The target was a pectinesterase inhibitor domain-containing protein from Pentapetalae.

Target sequence: MFVHIDMYLFPFLTTPHDNLIQKTCNSTKYYDLCLSCLKSNPNSPNADTKGLAVIMVGIGMANATATSSYLSFQLLGTTNDTKMEKVLKECADKYTYAGDALQASVQNLVAESYDYAYMHITAAADYPNACHNAFKRYPGLAYPLELARREDGLKHICYVVLGIIDLLGW

Starting minibinder sequence: MVDVSKMSDEELRAVLDEYMAFVESPEFKKASKEDIEAMIEQLMDMKDVLLDRDNPKDYMFAVYFIRRLRKRL

Backbone model:
């Protein structure tokens, strides 16, 4: 049966979703990050471009939540400095706000309201900047190296999503 | 270098209104790359202030204009 042979031959061809992931990530600022994130997710093979954006948003949401928890439960518990405590609480809130903005963008993407999605993802990248700036308001307060790594990670995920939204539309 | 952090919400709104008129004008298509980059820089500063003031409507307009201007580059 040709249908049976076609199903057998499918494993030898690059599937359309592998090409889609590569083409999608090639339009983004961080190709290797985009590719690594999407290929590691079991839902990516069945996703269209909008679905790939939603998958990336989900990775960002988990990252934002983990960083808010890191600030609240690891860093706050290890300091007696009242200025550091204040900034860490503000930062935990900012990463919660980033997660909330990413969550709102899912509904925007589903509704194909790409201007609203773009705005919410931009805000999600801006909240880590606001946390960093809160540290700068207190001279002598060191910005933790691990927090800087987490800031870059979330911002890069957001920038990947913005690149995917630019493929989807205005 | 204008310090947008000292502008009132009304002053920031007026600047955004000027950007709305600009992006709808023939001047938008004629603007130099250097002018576009300067406008983006101003809007980037403005959006940070608007986010800090919890002004989501005007924040969204600033983001929209940045996106429009970046497409000129």

Binding was never measured, and every structure and outcome described here was a computed prediction.

In the first round the binder was modified through D48->R + R67->I + K71->Q, and its predicted affinity for the target fell sharply. In the starting design, binder R67 formed salt bridges with target D115 and D166, lay against target Y118 and W170, and hydrogen-bonded to the backbone of target G169. Binder K71 also rested on W170, while binder D48 sat near the like charge of target D126. The variant could not be placed reliably on the target. Isoleucine lacks the reach and charge of arginine, which made position 67 a plausible cause, although the three substitutions were not separated. The starting sequence remained the working design, the best found so far and the basis for the next round.

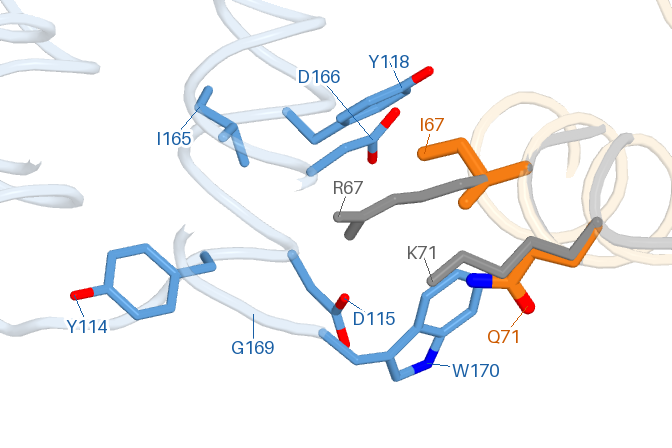
Binder R67->I + K71->Q, with old side chains in gray, new ones in orange, and target residues, including D115, Y118, D166 and W170, in blue. Throughout, dashed lines are the polar contacts of just the one model drawn; a bond that most other predictions lack is treated as absent in the text.

The Y59->F variant was predicted to be less able to bind the target. Binder Y59, on helix 4, had lain against target M119 and A123 and formed hydrogen bonds to target D126 and the backbone of A123. Phenylalanine kept the nonpolar contacts and added one with target T122, but both hydrogen bonds disappeared. Since the two side chains differ only by a hydroxyl, the polar tip appeared to be worth more here than the extra packing. Tyrosine was retained.

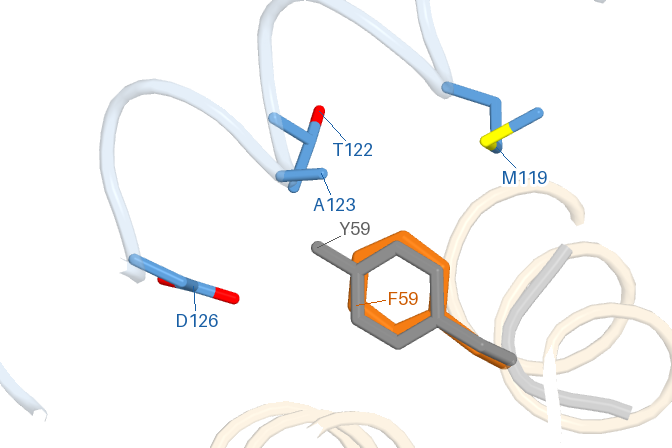
Binder Y59->F beside target M119, T122, A123 and D126.

With M20->K + P56->V + K71->R, the modelled interface was likely better than that of the working design. Binder position 20, on helix 1, had no lasting contact with the target before or after. Binder V56 grazed target Y127, where proline had made no consistent contact, and binder R71 rested on target W170 as lysine had.

Elsewhere, binder D52 gained a hydrogen bond to target N133, binder D54 a salt bridge with target K94, and binder Y59 a hydrogen bond to the backbone of target T122. Binder K47, Y59 and M60 lost their packing against target T122, M119 and Y116, respectively. Removing a proline near the start of helix 4 may have let the neighbouring loop settle differently, but no single substitution could be credited. All three entered the working design.

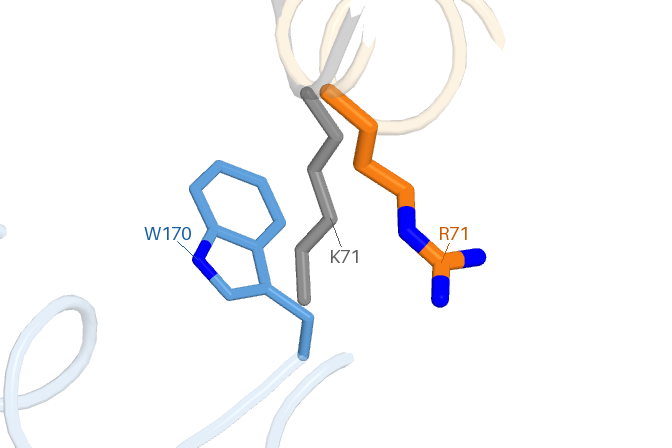
Binder K71->R beside target W170.

The binder was next altered through R71->Q, and its predicted affinity held about steady. Arginine had lain against target W170, whereas glutamine found no regular partner. That contact therefore seemed to contribute little at this stage. With no clear gain from the change, R71 stayed.

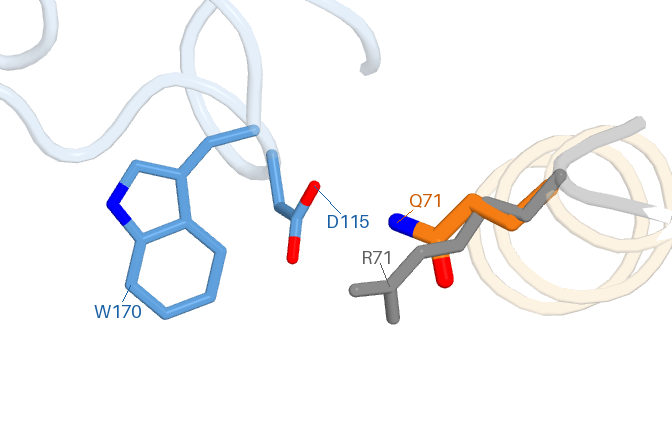
Binder R71->Q with target D115 and W170.

Y64->H was expected to leave the binder about as able to bind as before. The smaller ring preserved the tyrosine's contact with target M119 and added a hydrogen bond to target D115, while binder M60 came to touch target H120. Against this, the links from binder D52 and D54 to target N133 and K94 were lost, as was the packing of binder R67 against D115. The gains and losses may have roughly cancelled, and the substitution was not carried forward.

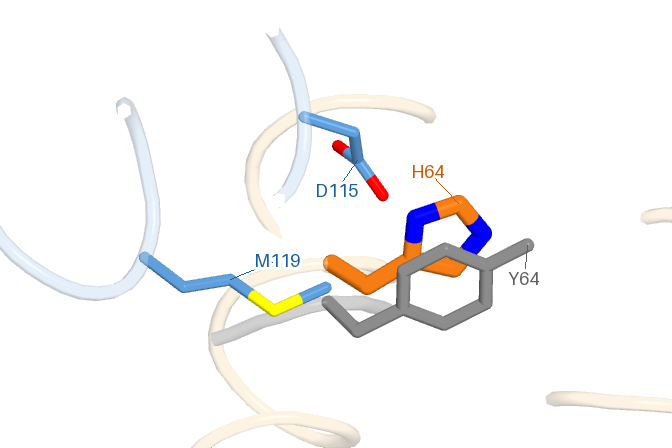
Binder Y64->H with target D115 and M119.

For R67->K, the computed interface was likely far worse than that of the working design. Lysine still lay against target Y118 and W170 and paired with target D166, but it lost the salt bridge to target D115 and the hydrogen bond to the backbone of target G169. Binder D52, R70 and R71 also lost contacts with target N133, Y118 and W170, respectively. Arginine's flat guanidinium group can donate hydrogen bonds to several partners across a span that lysine's single ammonium group cannot easily cover. The site thus appeared to need that geometry as well as a positive charge, and R67 was kept.

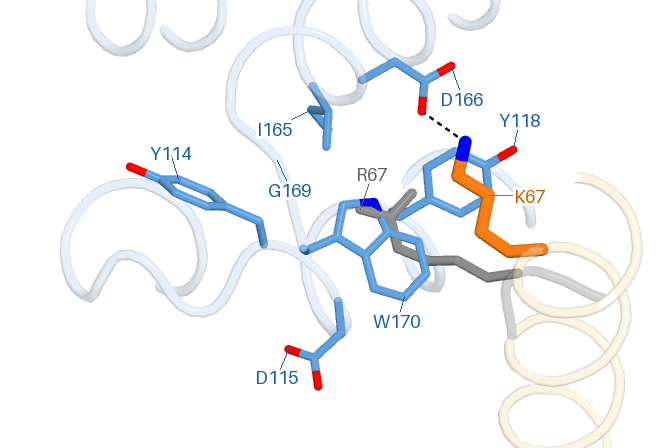
Binder R67->K among target D115, Y118, D166, G169 and W170.

When the binder was modified through F28->V, its predicted affinity rose. Position 28 lay on binder helix 2, and neither side chain made a sustained contact with the target. The one new interaction was a salt bridge between binder R71 and target D115. A smaller residue might have adjusted how the binder's helices fitted together, but the contacts offered no direct explanation. V28 joined the working design.

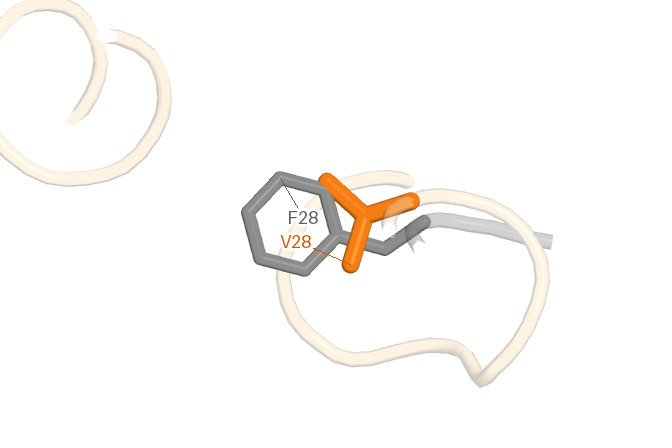
Binder F28->V, with no target residue near enough to be drawn.

The Y59->E variant was predicted to be better able to bind the target. Glutamate gave up the tyrosine's hydrogen bonds to target D126 and to the backbone of target T122 and A123, and it lay against D126 despite their like charges. Nearby, binder V56 settled against target A123 and Y127, binder M60 reached target H120, and binder D48 was no longer close to D126. Binder L51 lost its contact with Y127, and binder D52 its hydrogen bond to target N133.

The glutamate's own contacts did not explain the gain. Removing the ring may have let its neighbours pack more closely, which would also fit the poorer result with phenylalanine, where the bulk remained without the hydrogen bonds. E59 was carried forward.

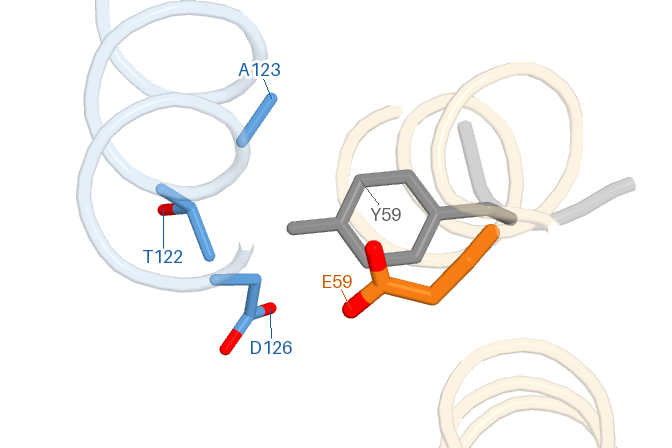
Binder Y59->E beside target T122, A123 and D126.

The interface predicted for R67->K + R70->I + R71->F was likely much poorer than that of the working design. All three binder arginines had touched target W170. R67 had also bridged target D115 and D166, while R71 had paired with D115 and hydrogen-bonded to the backbone of target G169. No dependable bound arrangement emerged for the variant, and it was set aside. R67->K had already been damaging alone, so the result said little about the other two substitutions.

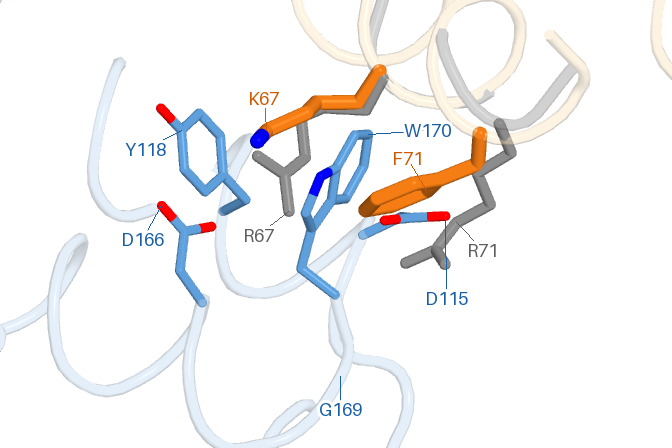
Binder R67->K + R71->F with target D115, Y118, D166, G169 and W170.

Through L51->Q + E59->Q + R67->Y, the binder's expected affinity dropped steeply. Binder L51, on helix 3, and E59 had both lain against target D126, but the variant's position was too uncertain for new contacts to be read. A neutral tyrosine could not reproduce the two salt bridges of binder R67, a likely liability, although the glutamines may have contributed. None of the three was kept.

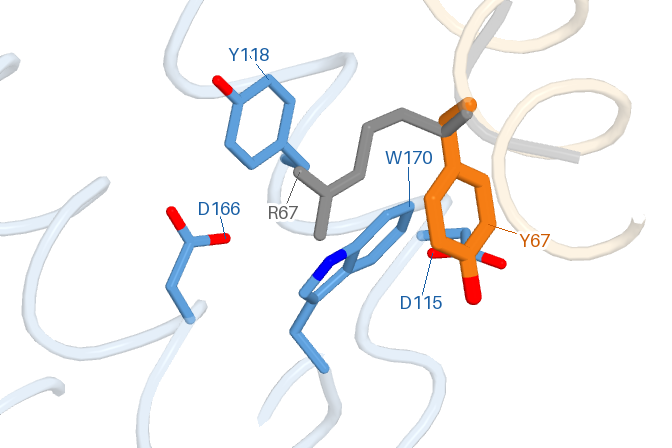
Binder R67->Y with target D115, Y118, D166 and W170.

V63->R was predicted to leave the binder far less able to bind. The valine, midway along binder helix 4, had fitted against target Y118 and T122, and with arginine there the binder found no convincing placement. A long, charged side chain probably could not be accommodated in a close contact suited to a small, nonpolar one. Valine stayed.

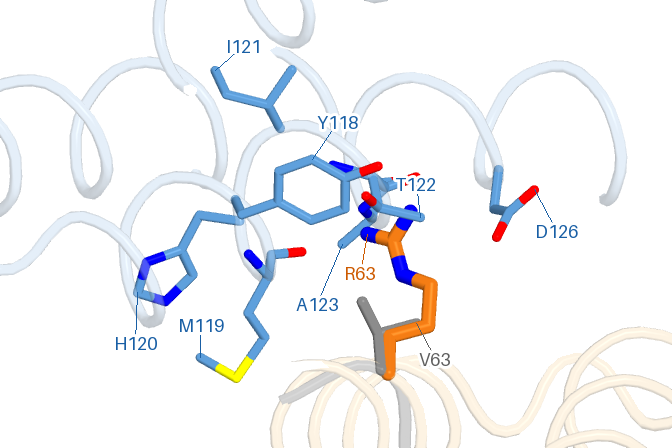
Binder V63->R with target Y118, M119, T122, A123 and their neighbours.

With K57->V + Y64->W + R67->Y, the modelled interface was likely far worse than that of the working design. Binder K57 had only brushed target Y127, whereas binder Y64 had lain across target D115, Y116 and M119, next to the salt bridges of binder R67. The variant gave no trustworthy complex and was discarded. Loss of those bridges and crowding by the larger ring at position 64 were both plausible causes that this round could not distinguish.

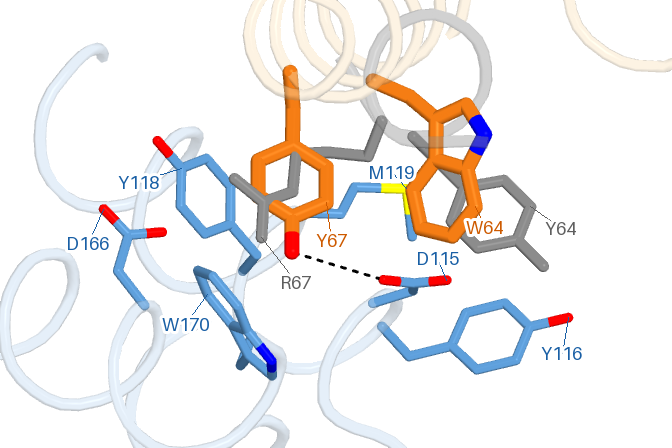
Binder Y64->W + R67->Y with target D115, Y116, Y118, M119, D166 and W170.

The binder was then changed through F61->D, and its computed affinity fell markedly. Phenylalanine had touched target M119, while aspartate made no stable contact with the target. Binder V56 also parted from target A123, and binder R71 lost its hydrogen bond to the backbone of target G169. A carboxylate is a poor partner for methionine, and these more distant losses suggested that the seating of helix 4 had been disturbed too. F61 was retained.

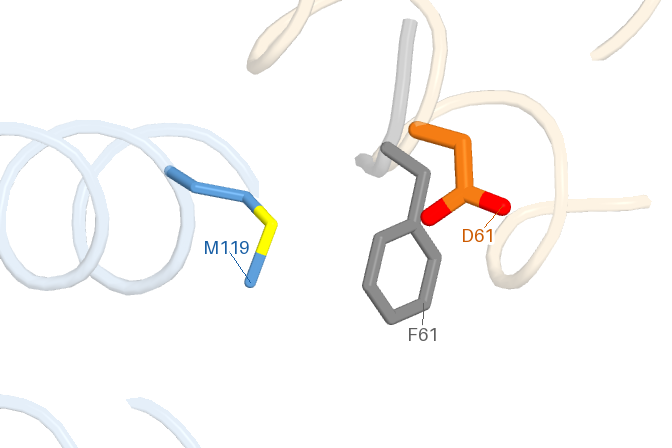
Binder F61->D with target M119.

The Y64->W variant was expected to be much less able to bind the target. Tryptophan still met target D115 and Y116 but no longer touched target M119. Binder V56, F61 and R67 also lost packing against target A123, M119 and D115, respectively. Histidine had kept the M119 contact and been tolerated in an earlier working design, so the site seemed to accept a single ring more readily than the bulkier indole. Tyrosine remained.

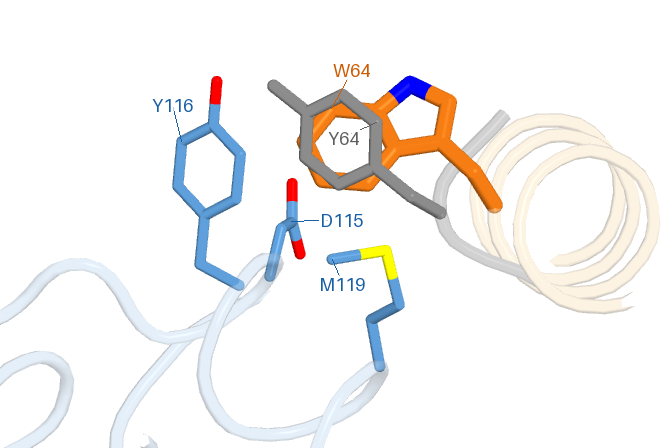
Binder Y64->W with target D115, Y116 and M119.

For V56->F + E59->F + R71->K, the predicted interface was likely much worse than that of the working design. Binder F56 touched target H120 and A123 where valine had touched A123 and Y127, and binder F59 lay against target T122 and A123 instead of D126. Binder K71 kept the contact with target W170 but lost the polar links to target D115 and G169.

The binder also shifted on the target. Its L51 and V63 gained contacts with target Y127 and M119, but its M60, F61 and Y64 parted from target A123, M119 and Y116, respectively, and its D48 again approached the like charge of D126. The two added rings may have displaced helix 4, although their effects were not isolated. The variant was not adopted.

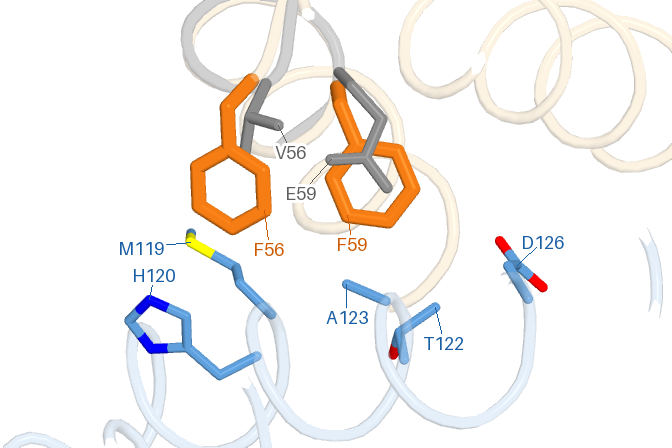
Binder V56->F + E59->F with target M119, H120, T122, A123 and D126.

The best design overall carried M20->K + F28->V + P56->V + Y59->E + K71->R. It was predicted to bind far better than the starting design, and its interface was modelled with confidence.

Final sequence: MVDVSKMSDEELRAVLDEYKAFVESPEVKKASKEDIEAMIEQLMDMKDVLLDRDNVKDEMFAVYFIRRLRRRL

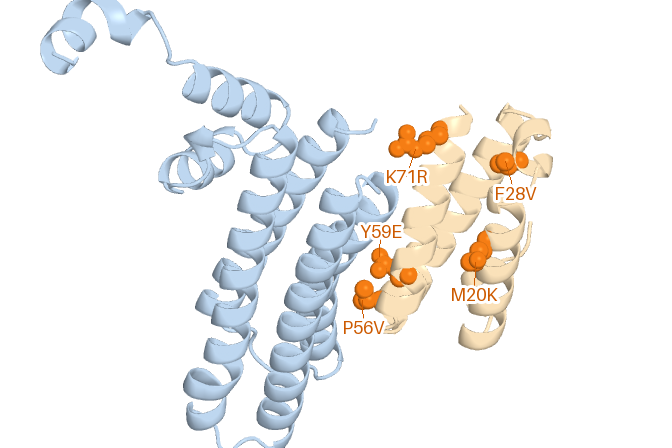
The whole final complex, with the target in pale blue, the binder in pale orange, and side chains that differ from the start as orange spheres.

The predictions favored an interface carried mainly by binder helix 4. The clearest preference was for arginine at binder position 67, bridging target D115 and D166 while lying against target Y118 and W170. Around it, they favored a small nonpolar residue at binder position 63 against target Y118 and T122, a hydrophobic one at 61 against target M119, and a single ring, tyrosine or histidine, at 64. Binder V56 and M60 extended the packing across target M119, H120, A123 and Y127, and binder K47 and D54 supplied salt bridges to target D126 and K94. Binder R70 and R71 lay against W170, although glutamine had served about as well at 71 when tried. Glutamate was preferred to an aromatic ring at binder position 59, and valine to phenylalanine at 28, both apparently for indirect reasons. The predictions weighed most heavily against replacing binder R67, even with lysine, and against arginine at 63, aspartate at 61 or tryptophan at 64.